Client: What is the target?

Consultant: It is HscC, an Hsp70-family molecular chaperone from Enterobacterales. The sequence here may be just one domain of it.

Target sequence: MDNATLAIGIDLGTTNSLIAVWQDGAAQLIPNKFGEYLTPSIISMDENKQILVGKPAAARKTSHPDKTAALFKRAMGSNTHWHLGEESFNAPELSSLVLRSLKEDAEDYLQQPIKDVVISVPAYFSDEQRKHTRLAAELAGLNAVRFDQ

Client: Where on it does my 83-residue minibinder sit?

Starting design: QEFSLGLIIEGPPEQLKTTEGKRQVLNIILIFYEFGFENQGASKEELRKDFEKARKEMAEKLNVTPEEKEEMDREFEELLKSL

The predicted pose of the binder on its target:
């Protein structure tokens, strides 16, 4: 095992999100626990009050709409809230759950902890939208080292 | 050992056959273009050429259609100008 510098990149998308590692001039997509590279940007609360992220949450979008949140990147920088059953969440909180899932996938793949990530943001994002994106990373236990490009 | 976007061994998985999936994968290359520029000291022109080549090769592996390619190339060039 070498100590080569690793760079972790995340695309926190409106519909799907993904995480990749850059090492030695090449990029590698990191699969999630379902063996897929794209994780739906969807959160659902199940009947046991447990949080579902991605594919399992997407399966509940039509059947349990009152417990499922999607498209919350559009609300970054706003005061929009979702109610998943009795619990209330805002956009950075929901985004943090997606980011935590991606973090876990990367740690499984790399067999080491990660902390520093680069998260893409649209060039037109306001200061408030960038602040909400940084907050989402912090809530997920990540340090967003670059996201203002 | 060669690093890749995970597509070399098995071909594109089902979720990467859609236009949006292809776009999202190609766009992550911009994240690493930005990182490589700051960490390697290479000139802007050298980095651009390397990442354009990598993006083109990945688009081929994703079976990007000519129509998709035209749109995605315009979007990519606009994003590069913003960096």
């Amino acid at each position: 095992m070498d100590n080569a510098t690793l760079a972790i990149g995340i695309d926190l998308g409106t519909t799907n999100s993904l995480i990749a590692v850059w090492q030695d001039g090449a990029a590698q997509l990191i699969p999630n626990k379902f063996g897929e590279y794209l994780t739906p940007s969807i959160i659902s609360m199940d009947e046991n009050k447990q949080i579902l992220v991605g594919k399992p949450a997407a399966a509940r979008k039509t059947s349990h709409p009152d417990k499922t949140a999607a498209l919350f990147k559009r609300a970054m920088g706003s005061n929009t809230h979702w109610h998943l059953g009795e619990e209330s969440f805002n956009a950075p909180e929901l985004s943090s759950l997606v980011l935590r899932s991606l973090k876990e996938d990367a740690e499984d793949y790399l067999q080491q902890p990660i902390k520093d990530v680069v998260i893409s943001v649209p060039a037109y994002f306001s200061d408030e939208q960038r602040k909400h994106t940084r907050l989402a990373a912090e809530l997920a236990g990540l340090n967003a080292v670059r996201f203002d490009q | 050992q060669e690093f890749s976007l995970g597509l070399i061994i098995e071909g594109p998985p089902e979720q990467l056959k859609t236009t949006e999936g292809k776009r999202q994968v190609l766009n992550i290359i911009l994240i690493f273009y930005e990182f490589g520029f700051e960490n390697q000291g290479a000139s802007k022109e050298e980095l651009r050429k390397d990442f354009e080549k990598a993006r083109k090769e990945m688009a081929e592996k994703l079976n990007v259609t000519p129509e998709e390619k035209e749109e995605m190339d315009r979007e990519f060039e606009e994003l590069l100008k913003s960096l």

Consultant: The binder's first helix lies across the target's strands, with I28, I31 and F32 covering a largely nonpolar patch that includes target A7, G9, L18, A20 and V118. Binder loops reach the target's A26, Q28 and E36 to L38. All the structures and effects on binding that follow are computer predictions, not laboratory measurements.

Client: Trial 1 makes L16R and I28L. Binder L16 rests on target L38, and I28 on target G9, L18 and A20.

Consultant: The pair is strongly disfavored by the calculation, which finds no reliable placement for the binder. Arginine brings charge to a greasy contact, and leucine branches differently from isoleucine. Either could be responsible.

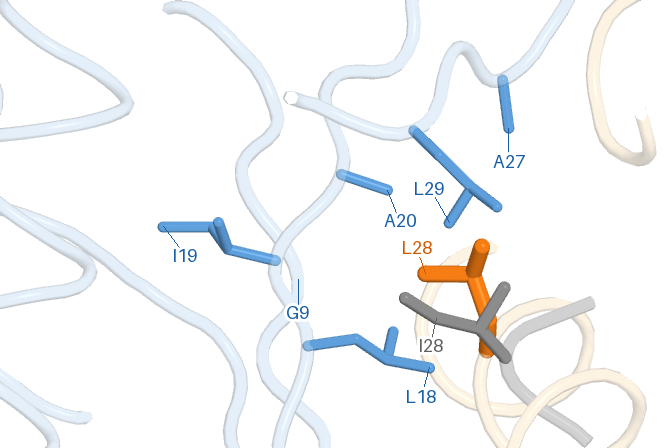
I28L near target G9, L18 and A20, with the old side chain gray, the new one orange and target residues blue. The close-ups each come from a single predicted structure, whose polar contacts are dashed; the text goes by what most predictions agree on, which may be fewer bonds.

Client: Trial 2 is Q15Y. The glutamine lies against target E36, Y37 and L38, hydrogen bonding to the backbone of the latter two.

Consultant: That is a large predicted loss, and the binding geometry becomes uncertain. A bulky ring probably cannot reproduce the bonds that the slender amide makes.

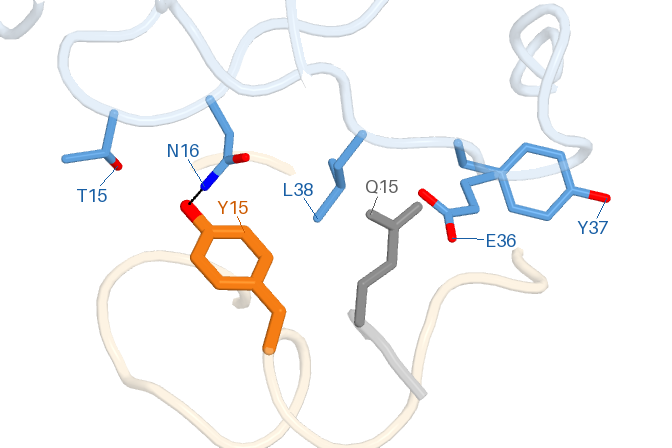
Q15Y beside target E36, Y37 and L38.

Client: Trial 3 combines Q15Y with I31Q. Besides Q15's backbone bonds, this involves I31's contact with target D11, V118 and S120.

Consultant: It ranks far worse than the starting design, with no dependable pose. Q15Y does that by itself, so we learn little about a polar residue at 31.

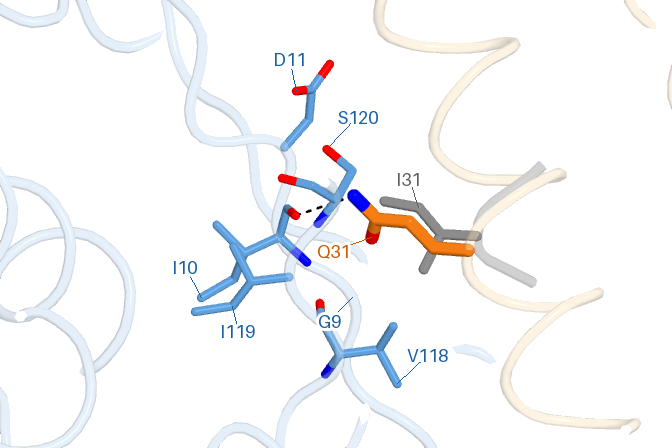
I31Q near target D11, V118 and S120.

Client: What about F3T and G6V in trial 4? F3 leans on target Q23 and A26, while G6 has no lasting contact.

Consultant: They are computed to be unfavorable, and the binder's position is unclear. Threonine offers less packing surface, and valine restricts a backbone that glycine leaves flexible, but their effects cannot be separated.

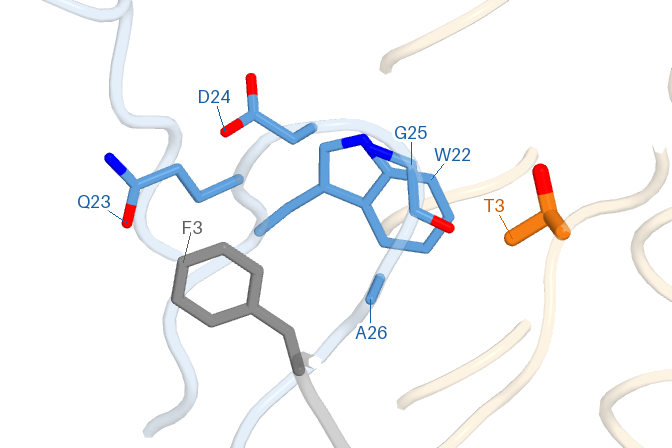
F3T, overlaid on the earlier pose, near target Q23 and A26.

Client: Trial 5 brings S4Y and F51D. S4 only grazes target A27 and Q28, and F51, on the second helix, meets target W22.

Consultant: The predicted loss is large, with no trustworthy complex to inspect. Replacing an aromatic partner of tryptophan with a charge could be costly, as could the added bulk at 4.

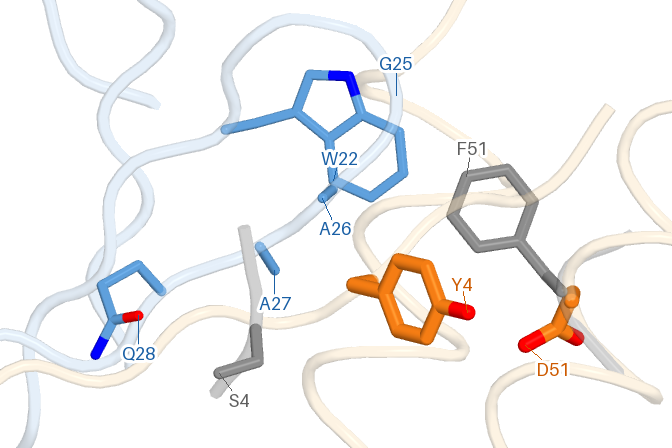
S4Y and F51D, overlaid on the earlier pose, with target W22, A27 and Q28.

Client: Trial 6 is E34R. The glutamate forms a salt bridge with target R146 and touches Q149.

Consultant: This ranks worse, and no clear pose emerges. In the starting arrangement, the change would presumably turn an attraction to R146 into a repulsion.

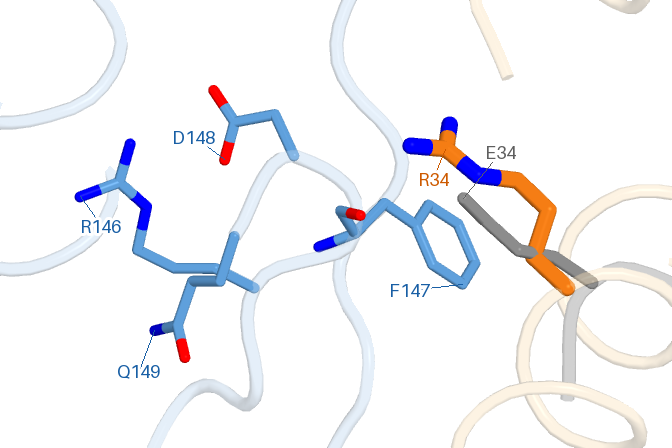
E34R near target R146, D148 and Q149.

Client: In trial 7, P13L replaces a loop proline that sits against target Y37.

Consultant: The calculation disfavors it and cannot place the binder with confidence. Leucine is also nonpolar, so what is missing may be proline's ring, which stiffens loops and stacks well on aromatics.

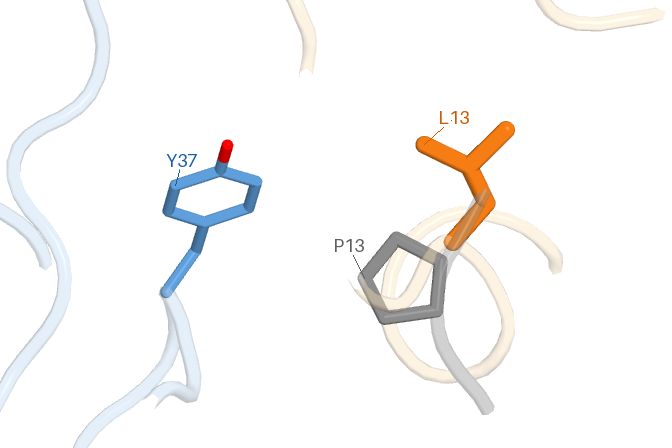
P13L beside target Y37.

Client: Trial 8 is G6F, at the strand glycine with no steady partner on the target.

Consultant: It comes out as a predicted loss, with the pose unresolved. There is no old contact to lose, so perhaps the ring crowds the nearby target residues or disturbs the binder's strand.

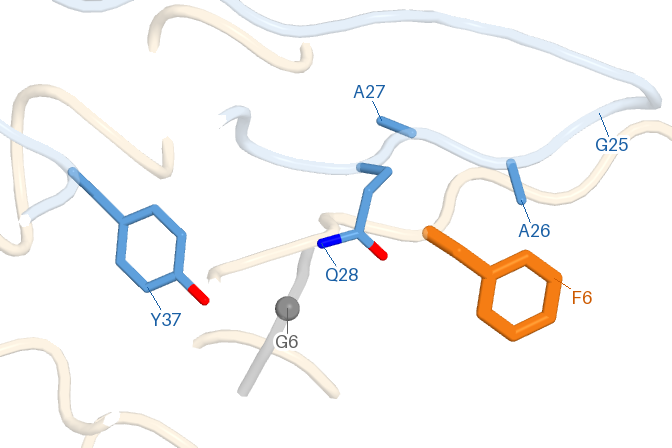
G6F, overlaid on the earlier pose, near target G25, A26 and A27.

Client: Trial 9 tries Q24D. Binder Q24 hydrogen bonds to target D11 and to the backbone of N16, which it also lies against.

Consultant: The change is computed to be unfavorable, leaving the docking in doubt. Aspartate is shorter, lacks the amide's hydrogen bond donor and would bring negative charge toward D11, all plausible costs.

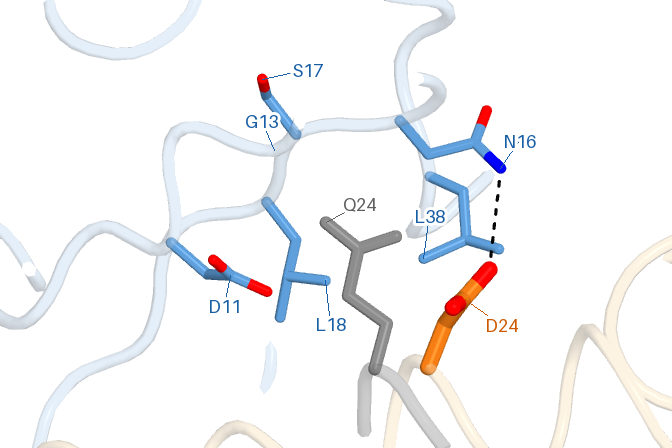
Q24D near target D11 and N16.

Client: Trial 10 is S4A, at the serine that brushes target A27 and Q28.

Consultant: It ranks worse. Alanine still brushes A27, and such faint contacts do not explain the result.

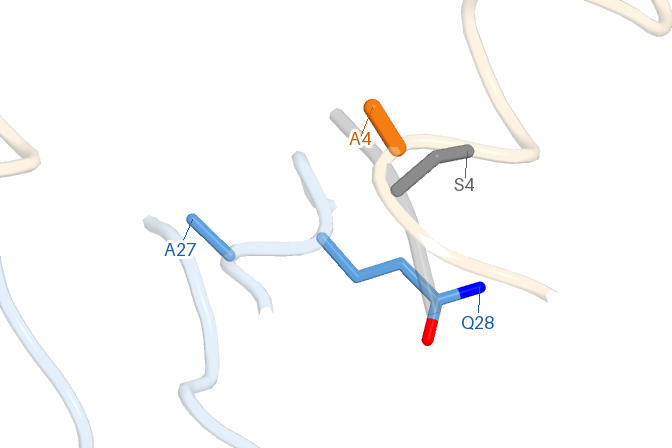
S4A beside target A27 and Q28.

Client: Trial 11 pairs I28L with F51R. I28 covers target G9, L18 and A20, and F51 touches target W22.

Consultant: The calculation heavily disfavors them and settles on no pose. Both trials containing I28L show large losses, which casts suspicion on it, but each also puts an arginine in place of a nonpolar contact.

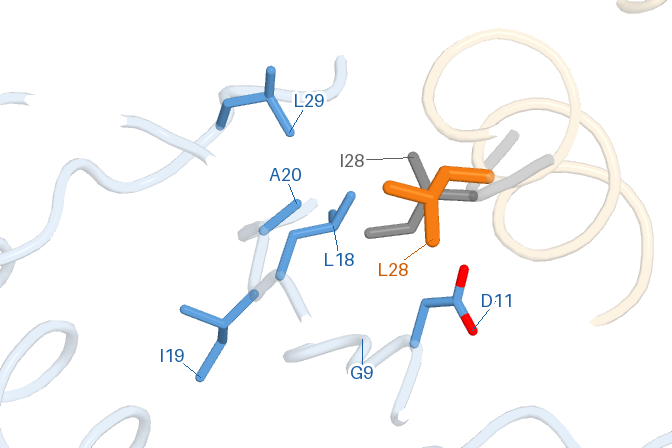
I28L, overlaid on the earlier pose, among target G9, L18 and A20.

Client: Trial 12 has L5R and Q15F. L5 rests on target Q28, and Q15 bonds to the backbone of target Y37 and L38.

Consultant: This variant ranks far worse, without a credible placement. Phenylalanine's side chain cannot make those bonds, which fits the tyrosine result, though L5R may contribute. The starting design remains the best design so far.

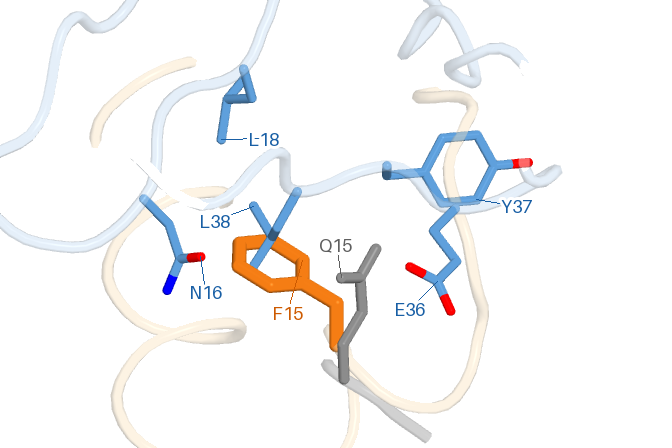
Q15F, overlaid on the earlier pose, beside target E36, Y37 and L38.

Client: Trial 13 combines G6D and E34R. G6 has no regular contact, while E34 pairs with target R146 and touches Q149.

Consultant: Together they give a large predicted gain, and both are carried forward. The pose shifts. Binder D6 makes backbone-to-backbone hydrogen bonds with target G25 and A27, and binder I8 does so with A27 while touching Q28. Binder F3 now meets target W22. R34 forms a salt bridge with target D148, although it also lies against the like-charged R146. Binder V25 loses its packing on target L29, and binder E38 its packing on R146.

E34R alone is a loss, so G6D matters in this combination, but G6D is never tried alone. The new pose probably lets the binder's strand pair with the target's while offering arginine an acidic partner. Since D6 bonds through its backbone, the contacts do not show why aspartate suits it.

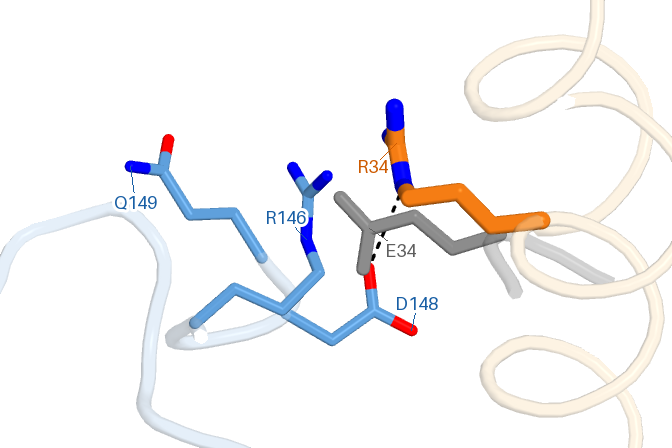
E34R with target R146, D148 and Q149.

Client: Trial 14 adds N39K. This first-helix asparagine has no consistent target contact.

Consultant: It is favored by the calculation and becomes the best design so far. K39 hydrogen bonds to the backbone of target R146, probably because lysine is long enough to reach it. Binder S4 also gains a bond to the backbone of target G25, and binder I8 a contact with A26, while binder I31 gives up contacts with target G9 and D148.

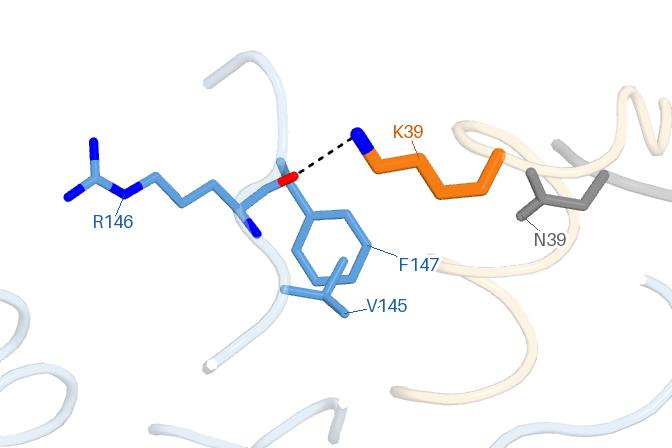
N39K near target V145, R146 and F147.

Client: Trial 15 is Q15E. In this design, Q15 bonds to the backbone of target Y37 and L38 and lies against L38.

Consultant: The result is a large predicted loss. Glutamate keeps backbone bonds to both, but puts its negative charge near target E36, a likely repulsion. Farther off, binder D6 loses its bond to target G25, binder I8 its contact with A26, and binder L16 its contact with L29.

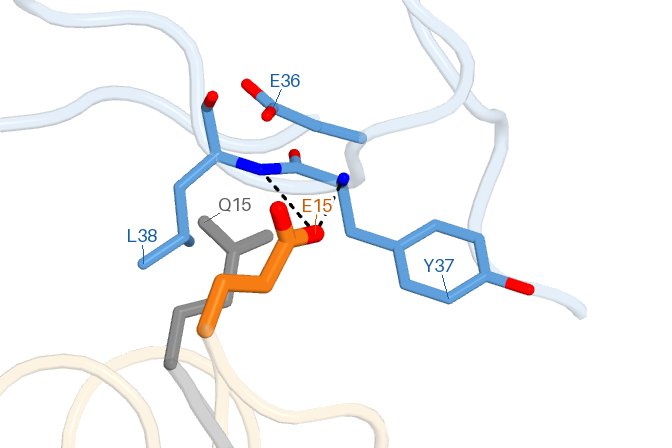
Q15E beside target E36, Y37 and L38.

Client: Trial 16 is Q24H. The glutamine touches target D11 and N16, bonding to D11 and the N16 backbone.

Consultant: It ranks far below the best design so far. Histidine keeps those bonds and even reaches target L38, so the local contacts do not explain it. Binder S4 loses hold of target G25, and binder L16 of L29, suggesting that the rigid ring may unsettle the wider fit.

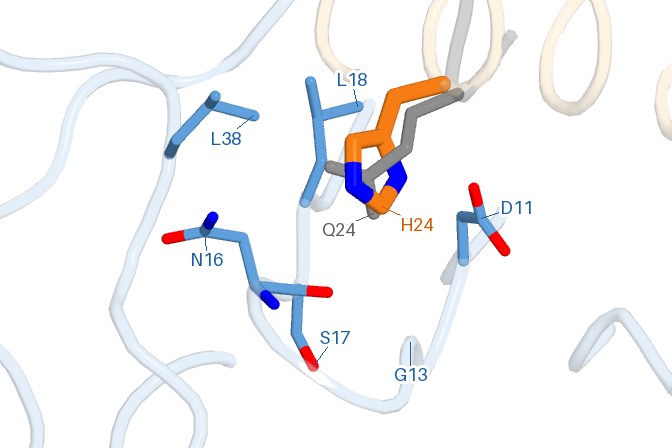
Q24H near target D11, N16 and L38.

Client: Trial 17 makes L7W and I8K. Binder L7 hardly touches target A27, while binder I8 lies on A26 and Q28 and pairs with the A27 backbone.

Consultant: These are computed to be highly unfavorable. The binder moves, with W7 against target Y37 and K8 holding no stable contact. Binder F3 and S4 lose their links to target W22, and S4 its bond to G25. New contacts, such as binder V25 with target L29, apparently do not make up for disrupted strand pairing. Neither change can be singled out.

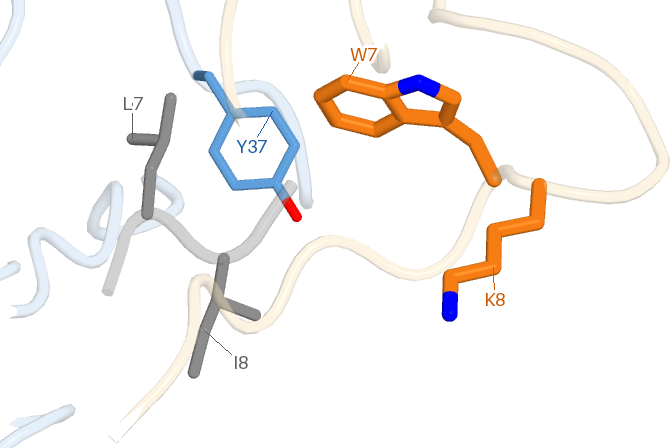
L7W and I8K with target Y37, the old binder overlaid on the new pose.

Client: Trial 18 combines E10G and Q15E. Binder E10 skims target Q28 and Y37, and Q15 bonds to the backbone of Y37 and L38.

Consultant: The calculation disfavors the pair. G10 makes no lasting contact, and E15 keeps the backbone bonds but again sits near target E36. Binder S4 loses its packing on target G25, and binder E38 its bond to the D148 backbone. The loss is smaller than with Q15E alone, so E10G may soften it, perhaps by removing another negative charge.

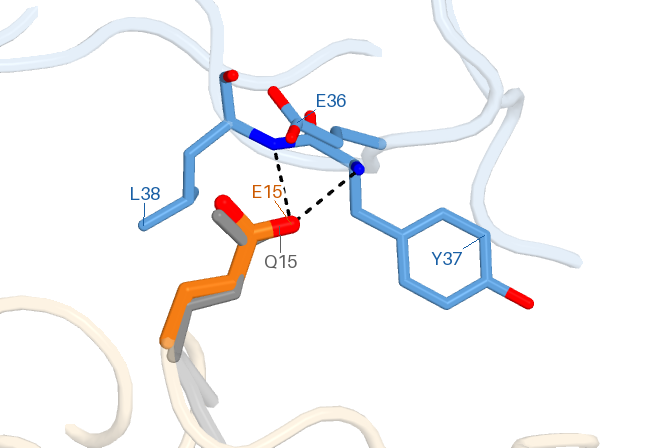
Q15E near target E36, Y37 and L38.

Client: Which design is best overall?

Consultant: The one from trial 14, carrying G6D, E34R and N39K. It ranks far better than the start, and its interface is predicted with confidence.

Final design: QEFSLDLIIEGPPEQLKTTEGKRQVLNIILIFYRFGFEKQGASKEELRKDFEKARKEMAEKLNVTPEEKEEMDREFEELLKSL

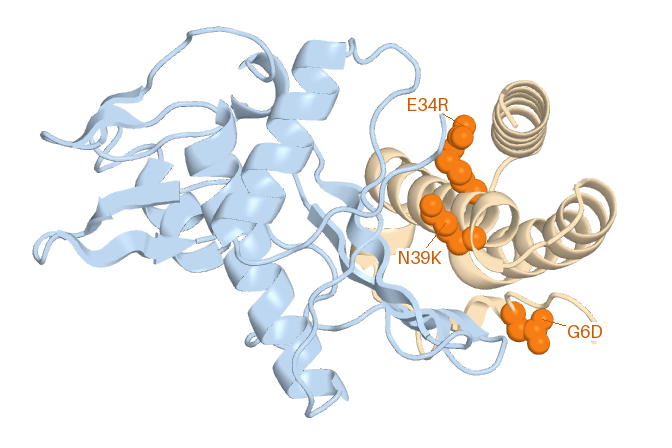
The final complex, with the target pale blue, the binder pale orange and the changed side chains as orange spheres.

Client: So what does this target want from a binder?

Consultant: The predictions favor a nonpolar helix face, with binder I28, I31, F32 and F35 covering the patch around target G9, A20, W22, V118 and F147. That rests mainly on the modelled contacts, as none of the four is changed alone. Alongside it, they favor backbone pairing of binder D6 and I8 with the target's G25 to A27 stretch, with serine kept at binder position 4.

At one end of the site, they favor neutral glutamines at binder positions 15 and 24, bonding to the target's Y37 and L38 backbone and to D11 and N16, and proline at 13 against target Y37. At the other, they favor lysine at 39 reaching the target's R146 backbone. Arginine at 34, which ends up against target F147, is favored only in company with D6.

The predictions argue against aromatic rings at binder positions 6, 15 and 24, and against acidic side chains at 15 and 24, close to the target's E36 and D11. More tentatively, since those changes come in pairs, they favor keeping charge out of the nonpolar contacts at binder positions 5, 8 and 16.